# An antibody Fv against a Streblomastix strix U-box protein

The target is a U-box domain-containing protein from Streblomastix strix.

Target sequence: MNEGFICPITQEIMVDPVIAEDGISYEREAIVDWLKVNKTSPITRQRMSGRLQPDLELKKKIEYKN

Starting Fv, numbered sequentially along each chain: VH: QVQLVQSGAEVKKPGSSVKVSCKASGGSISNSVISWVRQAPGQGLEWMGWIVVIFDDTNYAQKFQGRVIITADESSNTAYMELNSLKSEDTAVYYCAKRDIKQGDNGRQRIDQDREIWGQGTMVTVSS VL: DIVLTQTPLSLPVSLGDQASISCRSSQSLYRKGIPTFLHWYLQKPGQSPKLLIYKASNRASGVPDRFSGSGSGTDFTLKISRVEAEDLGVYFCSQNFNFLYRTFGAGTKLELK

A model of the two together, with the target as the first chain:
């Protein structure tokens, strides 16, 4: 489970973090692009839909620390 | 000119713990990712975990989850790796390695992939 | 975990030879628009590993142009166009496809015949 501040795909500090169905937060643009081609988690490799929810709590933590 | 200097060799008994230090000079660890990697005698490299120092954000390889604690102290510019419940198979050289977090061309901060500084290694021997 | 399989495990050479080392990943490291986070290291006897190639094909600072990396997806290659004595040691590939985890190949020992 990723609870970190770095997007697992881009390896950048996230600006617009979203939670995917695998419970992991990603940079929105990166996970959207991944899911256009792959219907799986980039981390667990399990199937998942394109449903994403803003990770507003993480965004606030990033903005506070950053 | 950045250097990582690790603490000296240690001999430990099974069941005990070891804490290896990794002090940076010529640069701050604050905007860094510090990884710990070990190498058993005559063997390859095995990643143990990392810390994103500024966020105190850690992640551990599943093999070491529950036995390893990676920390950093920005005031002393030093990272630490503690390995608990030592076994003979934990005998290895333990390395720290540092990558910087820097602002990229897109204005976002990212983990530099083009430069990684390694400490000199710390031999930990676990024997009865 | 993503497994990296290096071949050969031992590569005897004469100085001046071309050398080629393979690294195969158990799953694709390709993502459209994202760098391929596959790297090569050289560990000389008695020394720490040193970064040689990053992001599959980019030479780290100070690395001679006789070293080149190539590949995509699951198959990656490190080539040395003319082996010099200072190139001897163990070469490791490494991946951090997702930032959370990092793995290494078993290593390829480049040694004199």
């Amino acid at each position: 489970m990723n609870e970190g501040f770095i997007c697992p795909i881009t390896q950048e500090i996230m600006v617009d973090p979203v939670i995917a169905e695998d419970g992991i937060s990603y940079e929105r643009e990166a996970i959207v692009d991944w899911l256009k081609v792959n219907k799986t988690s980039p981390i667990t490799r399990q199937r998942m839909s394109g449903r994403l929810q803003p990770d507003l709590e993480l965004k606030k933590k990033i903005e506070y620390k950053n | 000119q950045v250097q990582l200097v690790q603490s000296g060799a240690e001999v430990k008994k099974p069941g005990s713990s070891v804490k290896v230090s990794c002090k940076a000079s010529g640069g701050s660890i604050s905007n860094s990712v510090i990884s710990w990697v070990r190498q058993a005698p005559g063997q390859g490299l095995e990643w143990m975990g990392w810390i994103v120092v500024i966020f105190d954000d850690t992640n551990y390889a599943q093999k070491f989850q529950g036995r390893v604690i990676i920390t950093a102290d920005e005031s002393s510019n030093t990272a630490y790796m503690e390995l608990n419940s030592l076994k003979s198979e934990d005998t290895a050289v333990y390395y720290c390695a540092k990558r910087d977090i820097k602002q990229g061309d897109n204005g976002r901060q990212r983990i530099d992939q083009d430069r990684e500084i390694w400490g000199q290694g710390t031999m930990v021997t676990v024997s009865s | 975990d993503i497994v990296l399989t290096q071949t050969p495990l031992s590569l005897p050479v004469s100085l001046g030879d071309q050398a080629s080392i393979s690294c195969r990943s158990s799953q694709s490291l390709y993502r459209k628009g994202i760098p391929t986070f596959l790297h090569w290291y050289l560990q000389k006897p008695g020394q720490s590993p040193k970064l040689l190639i990053y992001k599959a094909s980019n030479r780290a600072s100070g690395v001679p142009d006789r070293f080149s990396g190539s590949g995509s997806g699951t198959d990656f290659t490190l080539k040395i166009s003319r082996v010099e004595a200072e190139d001897l040691g163990v070469y490791f590939c490494s991946q951090n496809f997702n930032f959370l985890y990092r793995t290494f190949g078993a290593g390829t020992k480049l040694e004199l015949k």

All structures and binding effects here are computed rather than measured, and may be mistaken.

## The heavy and light CDR loops

Trial 1 makes heavy F55Y/D57A with light F99Y, and predicted binding is weaker. In the parent sequence, heavy F55 lies against target F5, I13 and K65, heavy D57 hydrogen-bonds to the target F5 backbone, and light F99 covers target I6, P8 and Q11. The mutant cannot be placed reliably, so its contacts offer no explanation.

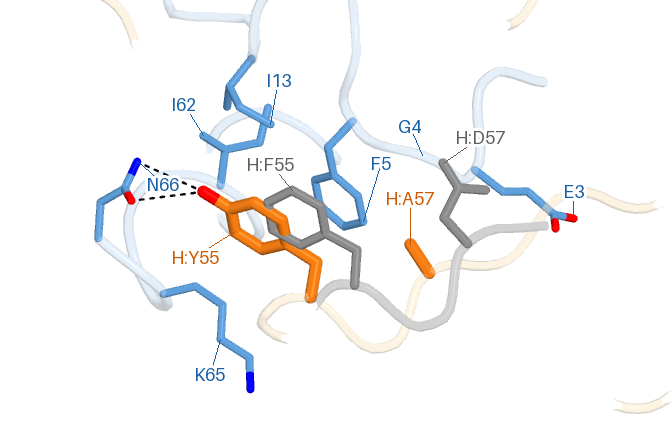
Heavy F55Y/D57A near target F5, I13 and K65, with old side chains gray, new ones orange and target residues blue. In every panel, a dashed line is a polar contact in that particular model; the text goes by what most predictions agree on, which may be fewer bonds.

Trial 2, heavy S28T with light I34E/F37W, is expected to help and becomes the parent sequence. Heavy 28 has no lasting contact either way. Light 34 shifts from target I9 to T10, while light W37 puts a larger ring against target Q11. Elsewhere, heavy R110 gains a salt bridge to target E12 and light L100 reaches target P8. The light mutations seem the likelier contributors, but neither is tested alone.

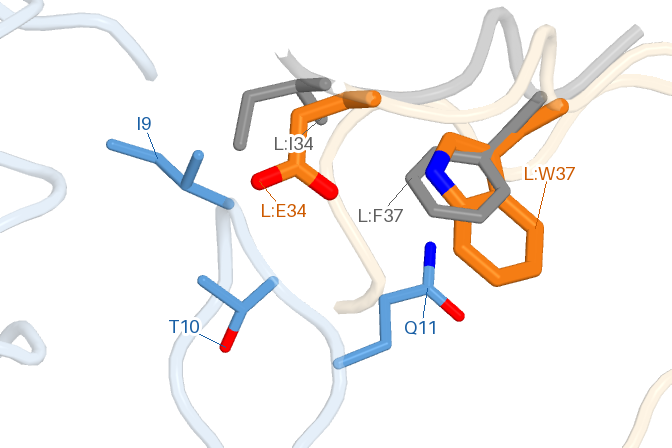
Light I34E/F37W beside target I9, T10 and Q11.

Trial 3 combines heavy F55D/R108N with light F97R and weakens predicted binding. Heavy D55 holds target F5 but lets go of I13 and K65. Heavy N108 hydrogen-bonds to target E12 but lacks the salt bridge to E27, and light R97 brings a positive charge near target R45. Lost packing, lost charge pairing and repulsion could each contribute.

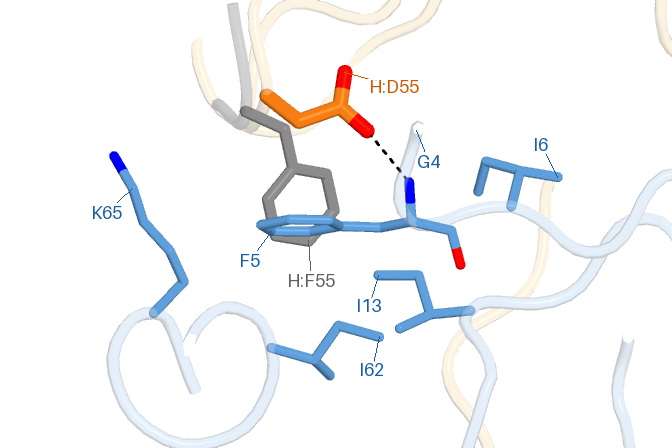
Heavy F55D near target F5, I13 and K65.

In trial 4, heavy I54E/N59Q with light L100F is expected to hurt. Both heavy positions only graze the target, before and after. Light F100 keeps target P8 but loses I43, so a ring may fit here less well than branched leucine, although the mutations cannot be separated.

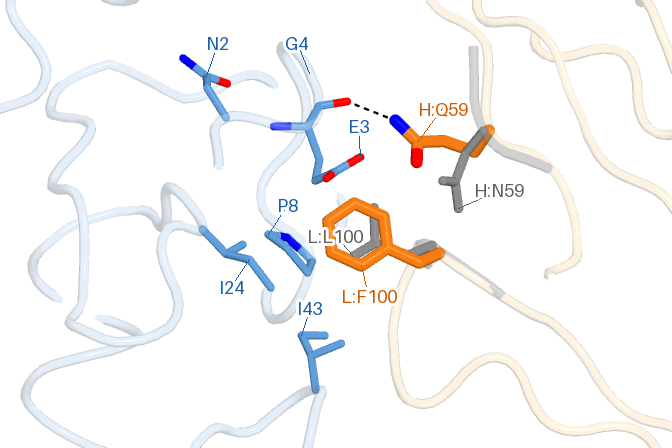
Light L100F and heavy N59Q with target N2, G4, P8 and I43.

Trial 5 makes heavy F55M/I111L with light N98A, and predicted binding is much weaker. The mutations remove the heavy F55 ring, reshape the side chain on target I6, and take away light N98, which touches target I43 and hydrogen-bonds to the P42 backbone. No trustworthy model of the complex emerges to show which matters most.

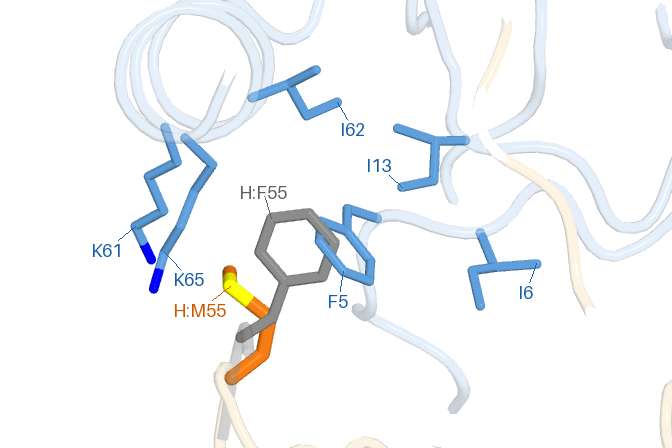
Heavy F55M among target F5, I13 and K65.

Trial 6, heavy T58S, leaves predicted binding about the same, and the parent sequence stays. Either residue merely brushes target N2, so the threonine methyl appears to do little.

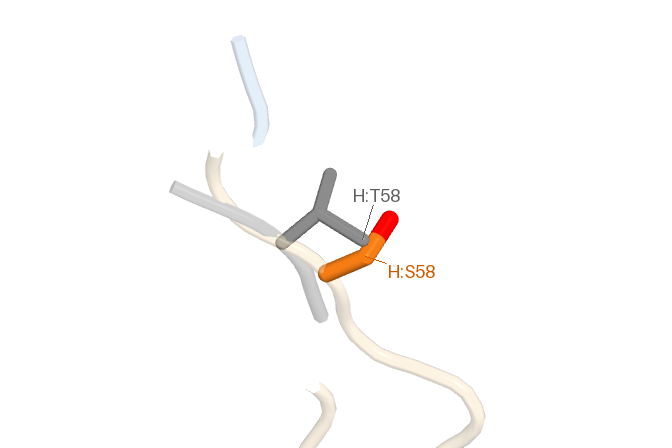
Heavy T58S, with no target residue close enough to draw.

## The heavy chain around target I13 and V15

Trial 7 makes heavy R108S, which is expected to hurt badly. The arginine lies along target E12 and V15 and pairs with E27, whereas serine scarcely reaches V15. Heavy N106 also loses its hydrogen bond to target E12, and heavy Q109 and I111 lose their backbone bonds to target I13 and Q11. Despite new contacts elsewhere, the pattern suggests that this long, charged side chain holds CDR-H3 in register.

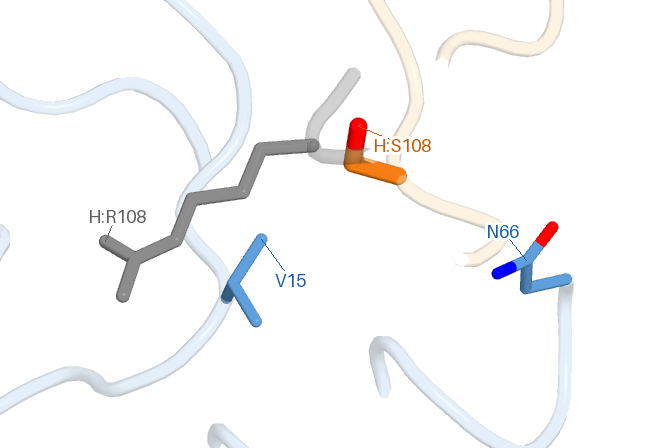
Heavy R108S near target V15 and N66, with the old binder laid onto the new pose.

With heavy F55V in trial 8, predicted binding is much weaker. Valine still meets target F5 and K65 but no longer reaches I13, and neighbouring heavy D57 stops packing against target F5. Hydrophobic character alone seems insufficient: the side chain probably has to span the patch.

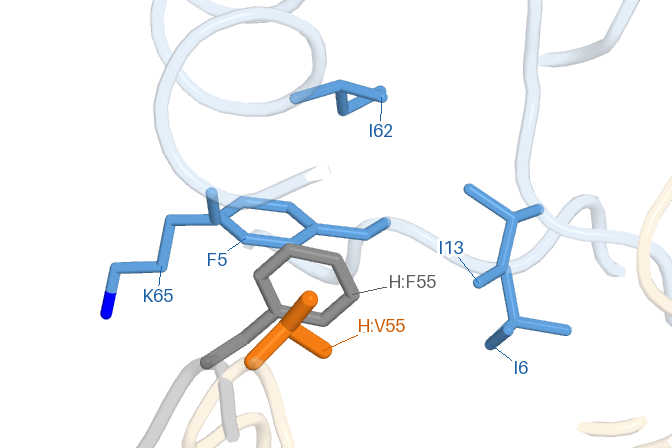
Heavy F55V facing target F5, I13 and K65.

## The light chain around target P8, W34 and I43

Trial 9, light R31F, makes little difference to predicted binding and is not kept. Packing moves from target I9 and W34 to D33 and W34. Light F97 gains target W34 and heavy Q113 bonds to target Q11, but light N98 loses its bond to the target P42 backbone. The gains and losses may cancel.

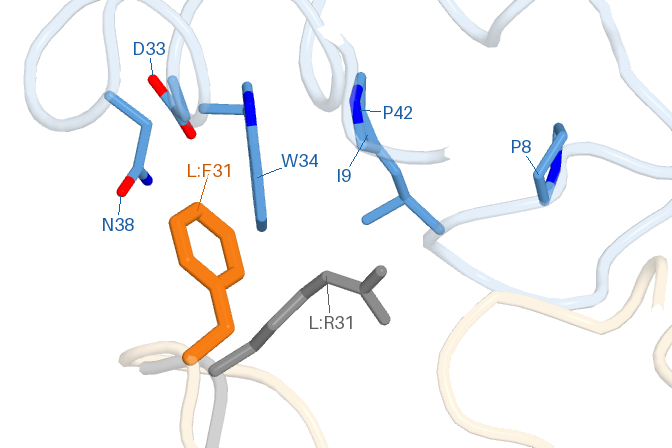
Light R31F near target I9, D33 and W34.

Trial 10 joins heavy V52I to light R31Q/N96Y, and predicted binding is weaker. Heavy I52 sits more fully on target I6, and light Y96 retains its backbone bond to target Q11. Light Q31 exchanges packing on target I9 and W34 for a hydrogen bond to the I9 backbone. Losing target W34, which both arginine and phenylalanine reach, is one possible cost.

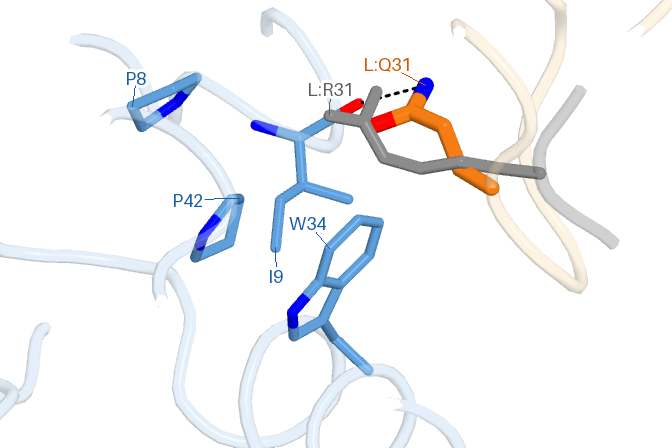
Light R31Q beside target I9 and W34.

Trial 11 makes light Y101F, and predicted binding is stronger. Tyrosine only skims target I43, while phenylalanine settles against it, and heavy D57 picks up target N2. Removing the hydroxyl plausibly suits the nonpolar isoleucine. This becomes the parent sequence.

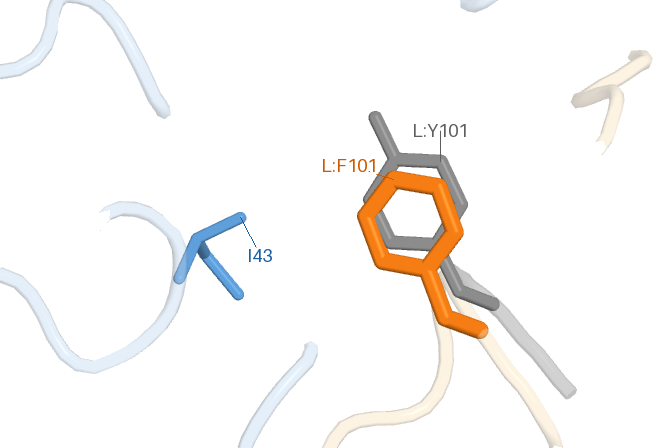
Light Y101F next to target I43.

Light F99T, in trial 12, is expected to hurt. Phenylalanine spans target I6, P8 and Q11, and its backbone hydrogen-bonds to that of P8. Threonine retains only Q11, and heavy V52 also comes off target I6. The small side chain apparently cannot cover this surface.

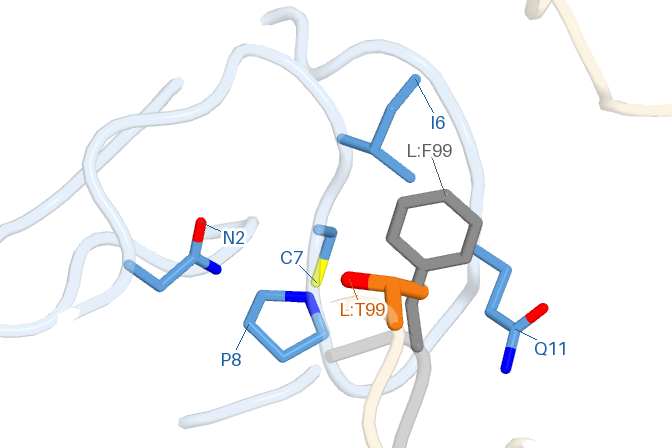
Light F99T with target I6, P8 and Q11.

Trial 13 combines heavy D57N/R110F with light F99Q, and predicted binding is far weaker. Heavy D57 runs along target N2 to F5 in the parent sequence, but asparagine keeps only a bond to the E3 backbone. Heavy F110 forfeits the salt bridge to target E12. Light Q99 still covers target I6, P8 and Q11, though it bonds to the backbone of I6 instead of P8. The cost could be shared among these changes.

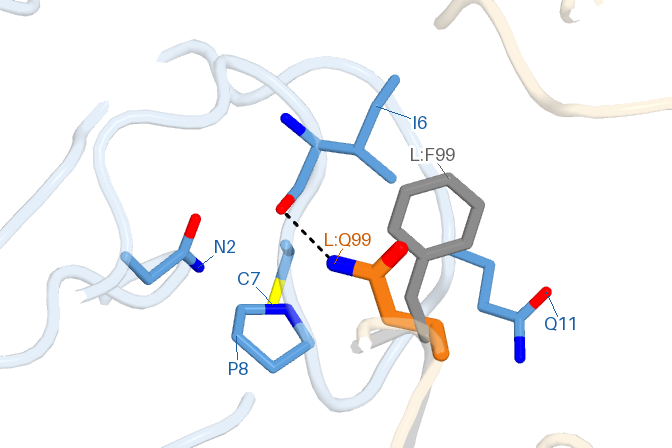
Light F99Q near target I6, P8 and Q11.

## CDR-H2, CDR-H3 and their light-chain neighbours

Trial 14 tests heavy F55Y alone, and predicted binding weakens. Tyrosine preserves the packing on target F5, I13 and K65 and adds a hydrogen bond to N66, while light F99 loses its backbone bond to target P8. The local contacts do not explain the result, though the hydroxyl may cost more to strip of water than its bond returns.

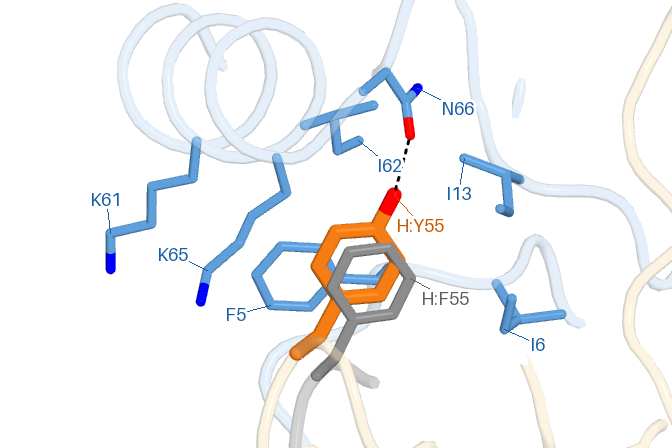
Heavy F55Y among target F5, I13, K65 and N66.

Trial 15, heavy D57Q/Q109R with light F97N, is expected to hurt. Heavy Q57 withdraws from target N2 and E3 while staying on G4 and F5. Heavy R109 keeps its hold on target I13 and adds a bond to N66. Light N97 gives up target W34, and light F99 and L100 each lose an interaction with target P8, so a loosened CDR-L3 may be part of the reason.

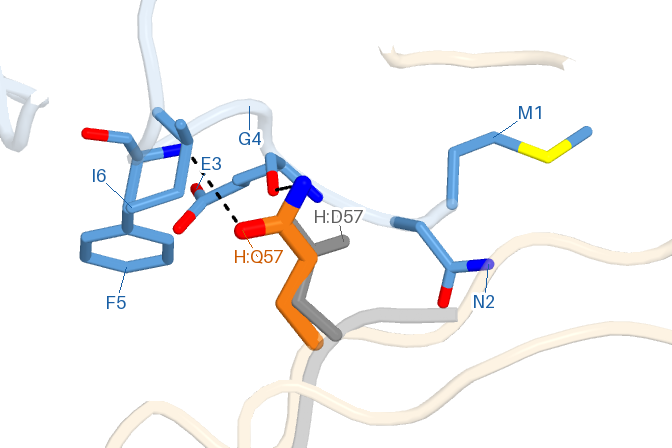
Heavy D57Q alongside target N2, E3, G4 and F5.

In trial 16, heavy I111V strengthens predicted binding and joins the parent sequence. Valine keeps both the packing on target I6 and the backbone bond to Q11, while heavy D57 loses target N2. No new contact accounts for the gain; perhaps the shorter branched side chain fits more easily.

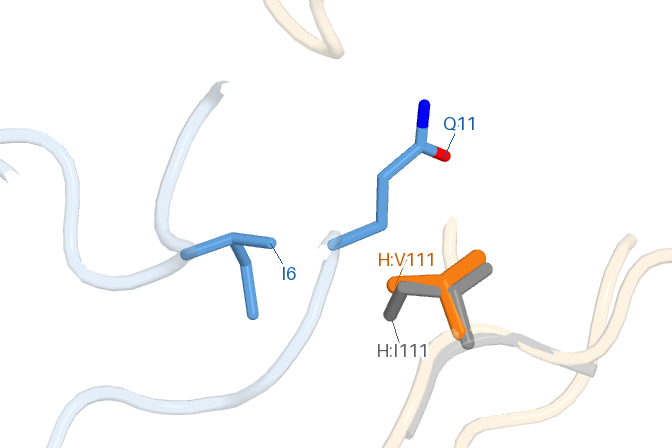
Heavy I111V beside target I6 and Q11.

Trial 17 makes heavy I54W/D57K with light F99W and is expected to hurt greatly. It adds bulk near target K65, reverses a charge beside target F5, and enlarges the ring over target I6, P8 and Q11. Crowding is conceivable, but the mutant's placement is too uncertain to tell.

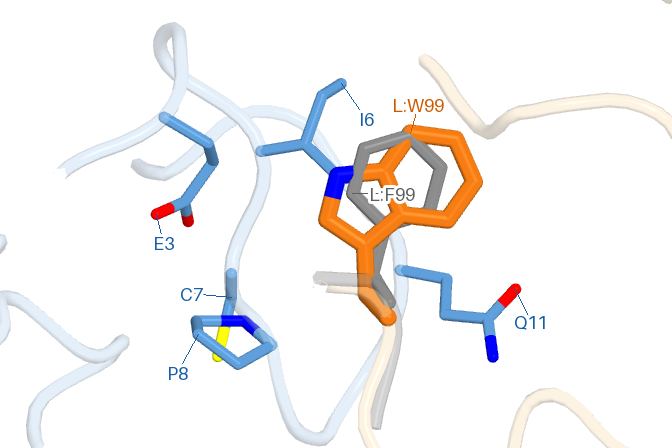
Light F99W near target I6, P8 and Q11.

With heavy Q109Y in trial 18, predicted binding is essentially unchanged, and the parent sequence stays. Both residues rest on target I13 and pair with its backbone, although light F97 loses target W34 in the mutant. A main-chain interaction may explain why the side chain matters little.

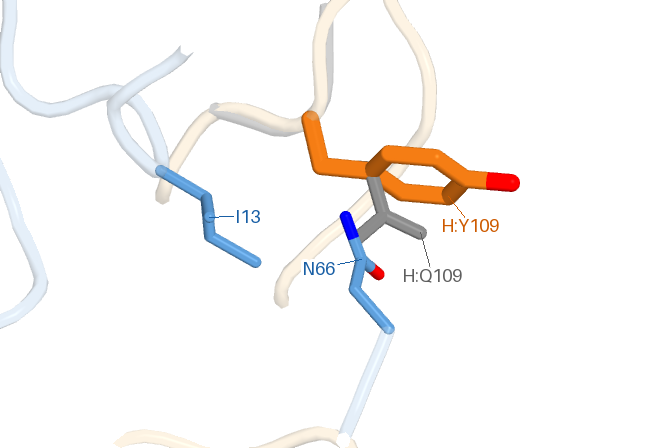
Heavy Q109Y near target I13 and N66.

## The whole interface

The best design carries heavy S28T/I111V and light I34E/F37W/Y101F. Its predicted binding is much stronger than that of the starting Fv, and its interface is modelled with moderate confidence.

Final sequence: VH: QVQLVQSGAEVKKPGSSVKVSCKASGGTISNSVISWVRQAPGQGLEWMGWIVVIFDDTNYAQKFQGRVIITADESSNTAYMELNSLKSEDTAVYYCAKRDIKQGDNGRQRVDQDREIWGQGTMVTVSS VL: DIVLTQTPLSLPVSLGDQASISCRSSQSLYRKGEPTWLHWYLQKPGQSPKLLIYKASNRASGVPDRFSGSGSGTDFTLKISRVEAEDLGVYFCSQNFNFLFRTFGAGTKLELK

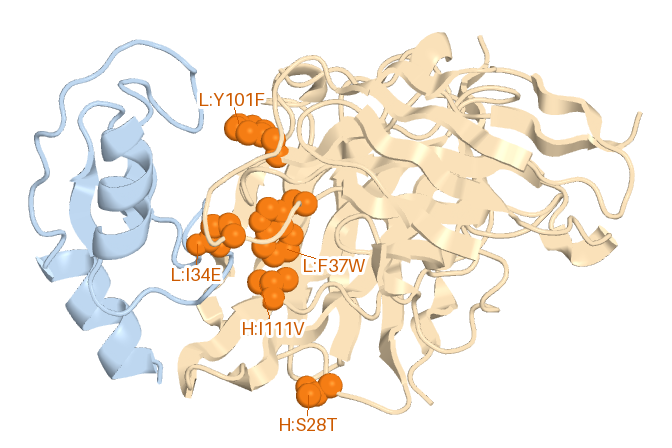
The final complex, with the target pale blue, the binder pale orange and side chains that differ from the start as orange spheres.

The predictions favor phenylalanine at heavy 55, across target F5, I13 and K65, and at light 99, across target I6, P8 and Q11. They also favor arginine at heavy 108, paired with target E27. Heavy R110 pairs with target E12 and heavy D57 bonds to the target F5 backbone, though neither is tested alone. Heavy 109 and 111 supply backbone bonds to target I13 and Q11, with valine preferred over isoleucine at heavy 111.

Phenylalanine is preferred over tyrosine at light 101, even though its packing on target I43 is not evident in the final model. Light E34 and W37 are supported only as a group with heavy T28. There is room for serine at heavy 58, tyrosine at heavy 109 and phenylalanine at light 31.

The predictions argue against shrinking heavy F55 or light F99, adding a hydroxyl to heavy F55, or replacing heavy R108 with a short neutral residue. Less certainly, they discourage giving up contact with target W34 or placing a positive charge near target R45.